# Fitting a helical minibinder to an aromatic surface

The starting design is a 93-residue minibinder that lays its first and third helices against a DUF1707 domain-containing protein from Micromonosporaceae.

Target sequence: MNQPISDHDREQIAEQLQRACGDGRLTLEEFSIRVGAAYAAETGAELEKVTQDIAPAPIVGTSQPVERVVTVFSESKRRGRWRLRGALRTFTVFGTCELDLREALTDASVVEVTGSCWFGELKVIVPEGVEVELTGHTVFAARDLALAPVPRLPGTPAVHVKVGAWFANVSVRSRRSTTELLP

Starting binder sequence: DEDERELIKLAKKFIKLMKKVSKVLKSGDDSEENEKKFYKYFRKADKLIDNILKFISENLPGELREEAIIPFDISRIALQILLRRFIRRIRRR

Predicted complex (target, then binder):
């Protein structure tokens, strides 16, 4: 009854999970954990468990996809269940921008954050186990990458932060969501 | 580098001053006292840009100089935009 599963079986579940994240039935963090479990599964029973308790319909109140965040003499925060299409442009001038991707909703396999930060601060928070690339031109600026030392979760999206910084700080850190602890 | 550390100090002072200009504009206070406060901080910020640009030209090497100038040129444009918004608000009274 517990027949070996194939890589094709895992890939089909991964695609199902990715659609659920894009549809707003899973957050990016939930998707990342479940797809990692799918690639670790060795039996059909383990693989079937990965898709348990996914909401049957998108959560009400999901906003239009965010494509641009502009922060001027202010503070911008994107937190909770906010949608993006995998490309986000951000511009910060004399301000602070925080992008918390942990509960974000996306069907993209690569999430790109591009733009610039001038006389300010950009903070990006990602789920643990997600691969991150932090690049960008800097002039009197700091870049800080602080990822938890956990194994890469296979099949998770990559997050690329390509933001130029002038007299500014750009940081990416991984954190587990405190409100959604897994069993 | 000592010159780079000094520029960073000047930039931090500039950032605080620009925030004061913005705060006065955003307050919505149209009093004569607040108008004087706006022009005071505006003039200080404008002068600080001149001082920073002079410091850059005199103390930084050529390649770094060129890159360091750009954000302060952009800042002068931002100041002029804040000034125009303030003038429009005062004239509407």
């Amino acid at each position: 009854m517990n027949q070996p599963i194939s890589d094709h079986d895992r890939e089909q579940i991964a695609e199902q999970l990715q659609r659920a994240c894009g549809d707003g039935r899973l957050t990016l963090e939930e998707f990342s954990i479940r797809v990692g479990a799918a690639y670790a599964a060795e039996t059909g029973a383990e693989l079937e468990k990965v898709t348990q308790d996914i909401a049957p319909a998108p959560i009400v109140g999901t906003s239009q996809p965010v494509e641009r965040v502009v922060t001027v003499f202010s503070e911008s925060k994107r937190r909770g269940r906010w949608r993006l299409r995998g490309a986000l442009r951000t511009f910060t001038v004399f301000g602070t921008c925080e992008l918390d991707l942990r509960e974000a909703l996306t069907d993209a396999s690569v999430v790109e954050v591009t733009g610039s930060c001038w006389f300010g601060e950009l903070k990006v928070i990602v789920p643990e186990g997600v691969e991150v690339e932090l690049t960008g031109h800097t002039v009197f600026a700091a870049r800080d990458l602080a990822l938890a030392p956990v194994p890469r979760l296979p099949g998770t999206p990559a997050v690329h932060v390509k933001v130029g910084a002038w007299f500014a700080n750009v940081s990416v850190r991984s954190r587990r969501s405190t409100t959604e602890l897994l069993p | 580098d000592e010159d780079e550390r000094e520029l960073i100090k000047l930039a931090k002072k500039f950032i605080k001053l620009m925030k004061k200009v913005s705060k006065v504009l955003k307050s919505g206070d149209d009093s004569e006292e607040n108008e004087k406060k706006f022009y005071k901080y505006f003039r200080k910020a404008d002068k600080l840009i001149d001082n920073i640009l002079k410091f850059i030209s005199e103390n930084l090497p050529g390649e770094l100089r060129e890159e360091a100038i750009i954000p302060f040129d952009i800042s002068r444009i931002a100041l002029q935009i804040l000034l125009r918004r303030f003038i429009r608000r005062i004239r509407r009274r």

The site is rich in aromatic rings. The target's loops present F73, F94, F119, F140 and F167, and its strands add W118 and W166. The binder meets them mostly with nonpolar side chains, and hydrogen bonds join its K26 to the backbone of target F73 and its E67 to target H137.

All structures and changes in binding described here come from computation, not experiment. Each candidate is built from the best design so far, called the template, and compared with it.

## Around the target's F140 and F167

Q: Binder L7 touches target F140 and F167, A11 touches F167, and L60 touches F140. Binder E67 bonds to H137 and lies against target V139. What happens with L7F, A11S, L60F and E67D together?

A: The candidate scores far below the template, and no reliable bound arrangement emerges. Bulkier rings, a polar serine or a shorter acid could each disturb the fit, but their effects cannot be separated.

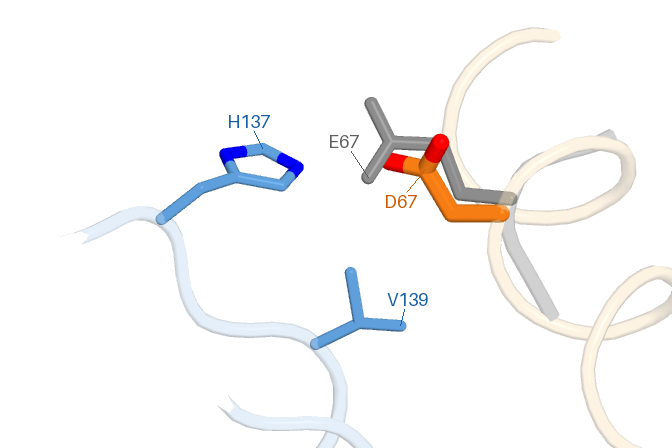
E67D is overlaid on the earlier design's pose near target H137 and V139, with the old side chain gray, the new one orange and target residues blue. Only one of the repeated predictions is pictured each time, with dashes for its possible hydrogen bonds; a bond that most other predictions lack is treated as absent in the text.

Q: Binder S22 meets target F73, A68 grazes V139, F140 and F167, and I70 rests on W118. Binder P71 sits among target W118, F119, W166 and F167. How do S22D, A68G, I70K and P71A fare?

A: Predicted binding is about the same, so the template stays. G68 has no lasting contact, while the other three keep their partners. Binder E67 gains a hydrogen bond to target W166, and binder I74 and S75 reach target V93 and F94, respectively. However, binder F14 loses F119 and L60 loses F140, so gains and losses may cancel.

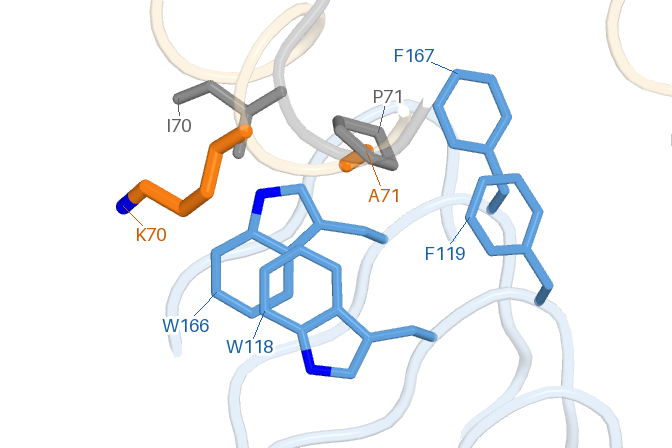
P71A and I70K are shown with target W118, F119, W166 and F167.

## Along the third helix

Q: Binder A78 has no consistent contact with the target. What does the larger side chain of A78I do?

A: This replacement is predicted to strengthen binding, and it enters the template. I78 reaches target F73, probably covering a part of the ring that alanine is too short to touch.

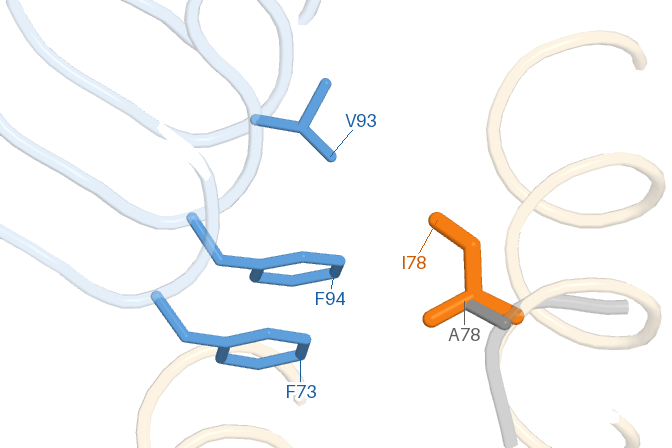
A78I is shown with target F73, V93 and F94.

Q: The binder's D73 also lacks a steady partner on the target. Does removing its charge with D73L matter?

A: The prediction hardly moves, and aspartate stays. Leucine finds no partner either, which suggests that added hydrophobicity needs something to lie against.

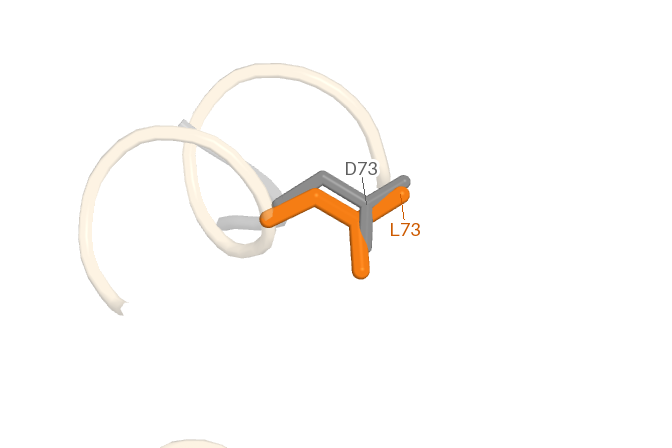
D73L is shown, with no target residue near enough to draw.

## Across both contacting helices

Q: In the first helix, binder I8 leans on target F140. What follows from the longer, more flexible side chain of I8M?

A: The candidate scores about level with the template and is set aside. M8 touches both F140 and F167, but the cost of ordering a flexible chain may offset the added contact.

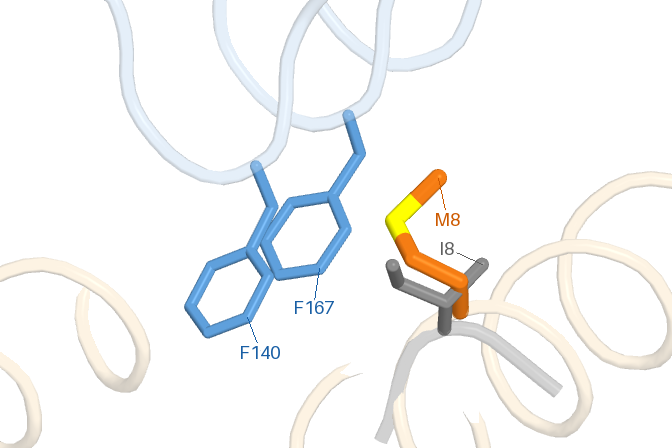
I8M is shown with target F140 and F167.

Q: Binder K19 brushes target F73 and F94, K26 bonds to the F73 backbone, L60 meets F140, and P71 occupies its cluster of four aromatic residues. What is the effect of K19F, K26I, L60E and P71V?

A: The modelled interface deteriorates sharply. F19 settles against target F94, but I26 cannot keep the hydrogen bond, E60 leaves F140, and V71 misses W118. Binder I70 also loses W118, and L64 shifts from F140 to V139. These losses plausibly outweigh the gains, though no single replacement can be blamed.

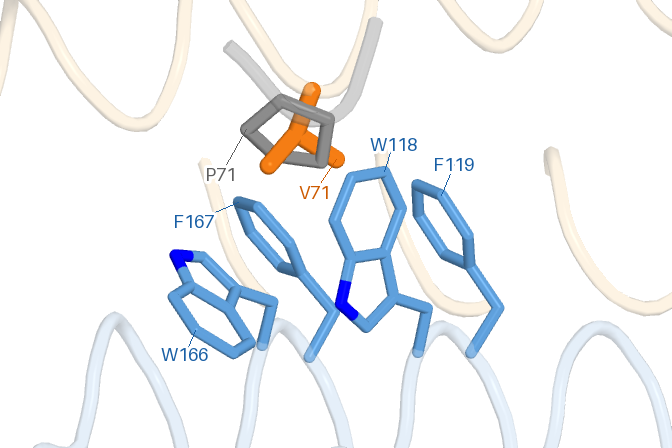
P71V is shown with target W118, F119, W166 and F167.

## The near end of the third helix

Q: In the current template, binder A68 rests against target F140. How does A68L compare?

A: It is computed to be unfavorable. L68 touches target V139, F140 and F167, yet binder L60 and L64 lose F140, and E67 loses V139. The larger side chain seems to gain its contacts by displacing its neighbors.

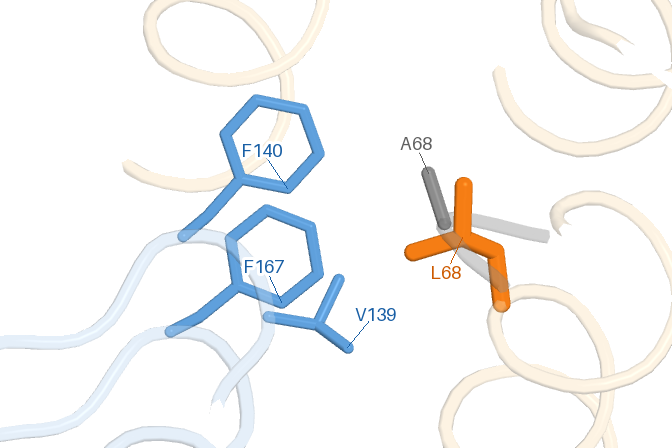
A68L is shown with target V139, F140 and F167.

Q: Binder E67 lies against target H137 and V139 and bonds to the histidine. What if E67V makes this position nonpolar?

A: The candidate comes out behind in the prediction. V67 keeps only V139, so losing the hydrogen bond and packing with H137 is the likely cost.

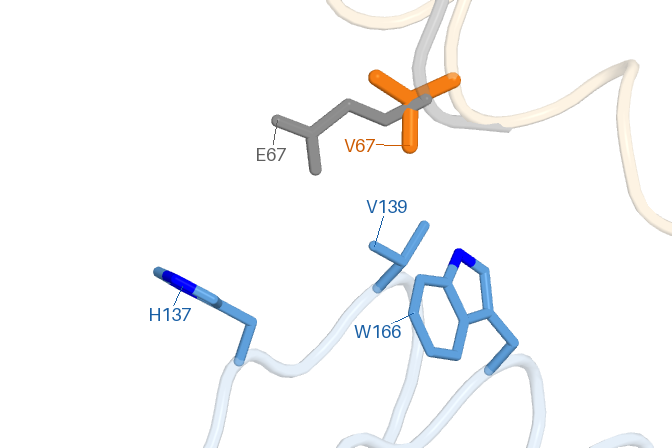
E67V is shown with target H137, V139 and W166.

Q: Binder L64 touches target F140, E67 engages H137 and V139, P71 sits in the aromatic cluster, and the binder's F72 meets F119 and F167. Where do L64F, E67Y, P71I and F72T lead?

A: They are predicted to weaken binding greatly. The binder cannot be placed with confidence, leaving no contacts to explain the result.

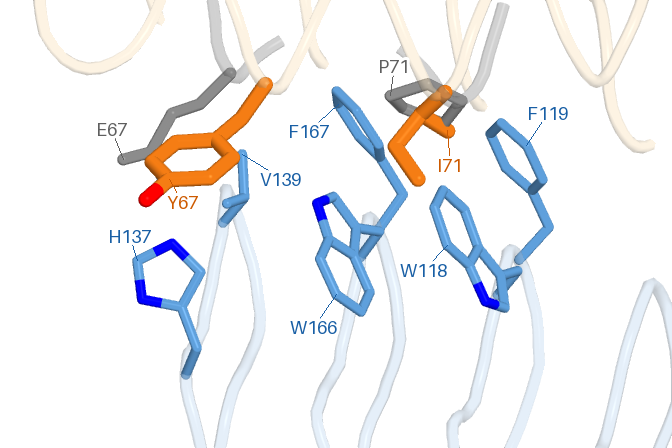
P71I and E67Y are overlaid on the earlier design's pose with target W118, F119, H137, V139, W166 and F167.

Q: Binder E63 and I77 make no sustained target contact, while L64 meets F140 and P71 the aromatic cluster. What about E63K, L64Q, P71M and I77S?

A: The modelled interface improves, and all four replacements join A78I in the template. Q64 keeps F140, M71 keeps all four aromatic partners, and K63 and S77 remain unengaged. Binder E67 adds a hydrogen bond to W166 and A68 gains F167, although I70 loses W118. Methionine may adapt well to the surrounding rings, but its contribution is not isolated.

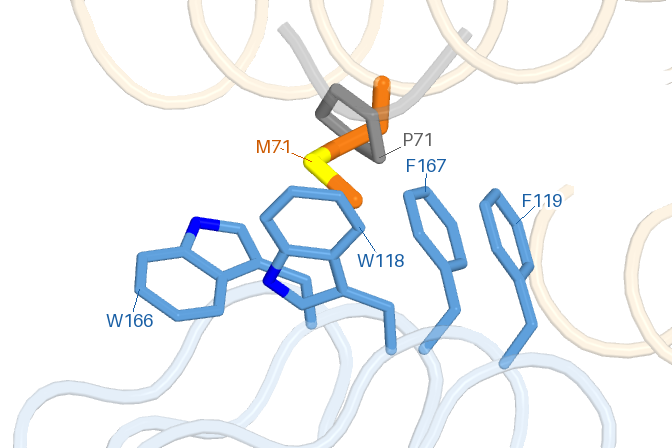
P71M is shown with target W118, F119, W166 and F167.

## The middle of the first helix

Q: Binder A11 lies against target F167. What happens when A11F offers that ring an aromatic neighbor?

A: This single replacement is computed to be strongly unfavorable, with no trustworthy placement of the binder. Alanine probably fits a space too tight for a ring.

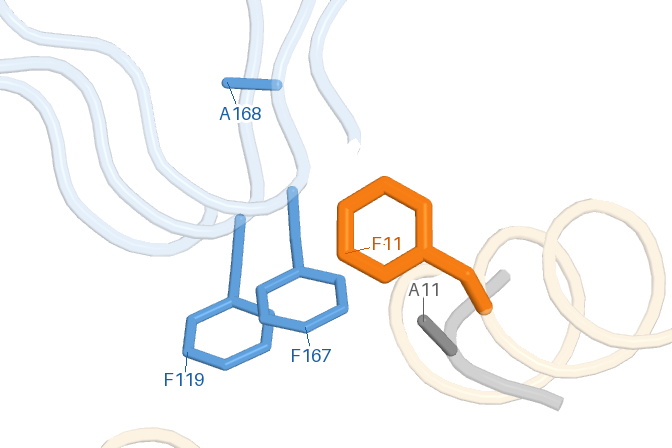
A11F is shown with target F119, F167 and A168.

Q: Binder F14 contacts target F94 and F119. How does the prediction respond to the smaller side chain of F14V?

A: It is essentially unchanged, and the template keeps phenylalanine. V14 has no persistent target contact, so the ring's contacts appear to contribute little, perhaps because binder I15 covers the same partners.

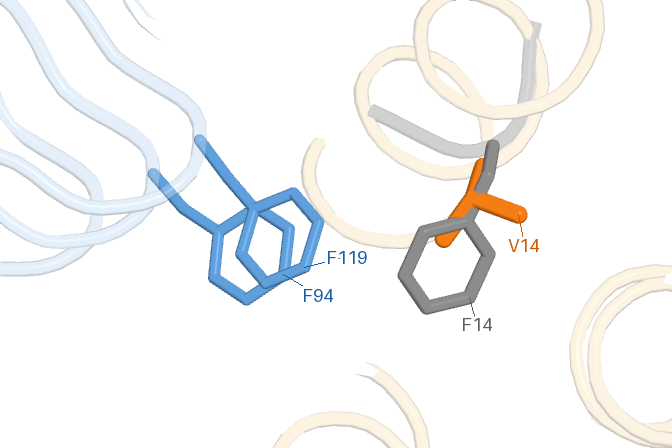
F14V is shown with target F94 and F119.

## Charged positions around the interface

Q: Binder D73 has shown no stable target contact. What does D73L do in the template that now carries M71?

A: Again it is computed to be about neutral and is not kept. Leucine still fails to engage the target, which likely explains the indifference.

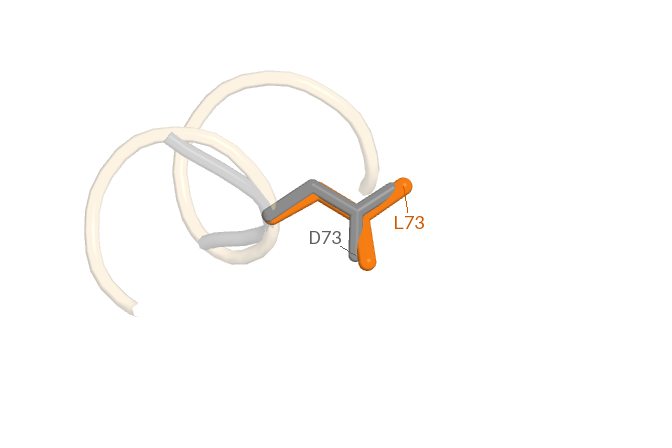
D73L is shown without target residues, since none is close enough.

Q: Binder K26 donates a hydrogen bond to the backbone of target F73. What comes of exchanging one basic residue for another in K26R?

A: The two designs score about alike, and lysine stays. R26 keeps the bond and adds packing against F73, so either long donor seems to serve.

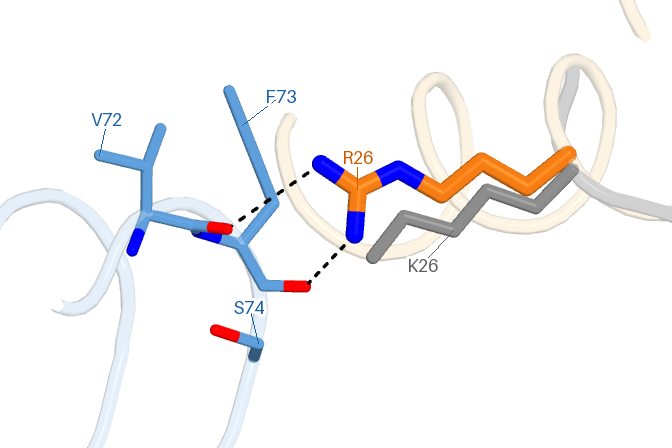
K26R is shown with target V72, F73 and S74.

Q: Binder E67 now bonds to both target H137 and W166, and touches V139. How does E67L perform?

A: It scores below the template. L67 touches only W166, both hydrogen bonds disappear, and binder A68 loses F167. As with valine, nonpolar contact apparently cannot make up for the carboxylate.

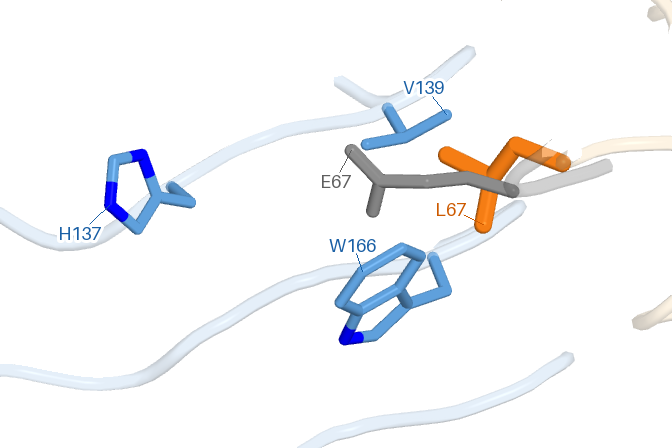
E67L is shown with target H137, V139 and W166.

## The whole interface

The best design carries E63K, L64Q, P71M, I77S and A78I. It comes out far ahead of the starting design in the prediction, with a confidently modelled interface.

Final binder sequence: DEDERELIKLAKKFIKLMKKVSKVLKSGDDSEENEKKFYKYFRKADKLIDNILKFISENLPGKQREEAIIMFDISRSILQILLRRFIRRIRRR

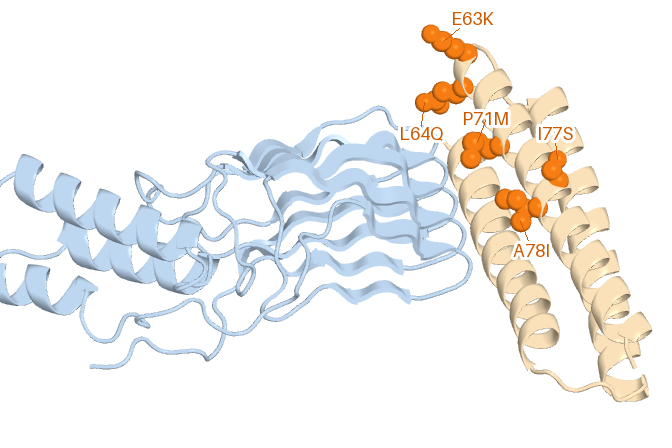
The final complex is shown with the target pale blue, the binder pale orange and side chains that differ from the start as orange spheres.

The predictions favor a binder that covers the target's aromatic rings with nonpolar side chains sized to the available space. Isoleucine at binder position 78, reaching target F73, is the only gain traced to one replacement. At binder position 71, methionine suits the cluster of W118, F119, W166 and F167, and proline and alanine are accommodated. Valine and isoleucine there appear only in much poorer candidates, always alongside other changes.

The predictions also favor glutamate at binder position 67, bonding to target H137 and W166, and small alanines at 11 and 68 near F167. Lysine or arginine at binder position 26 can hold the backbone of target F73, while positions 8 and 14 allow some latitude. The changes to avoid are bulk at 11 or 68 and nonpolar replacements at 67, and hydrophobicity that does not reach the target, as at binder position 73, brings no predicted benefit.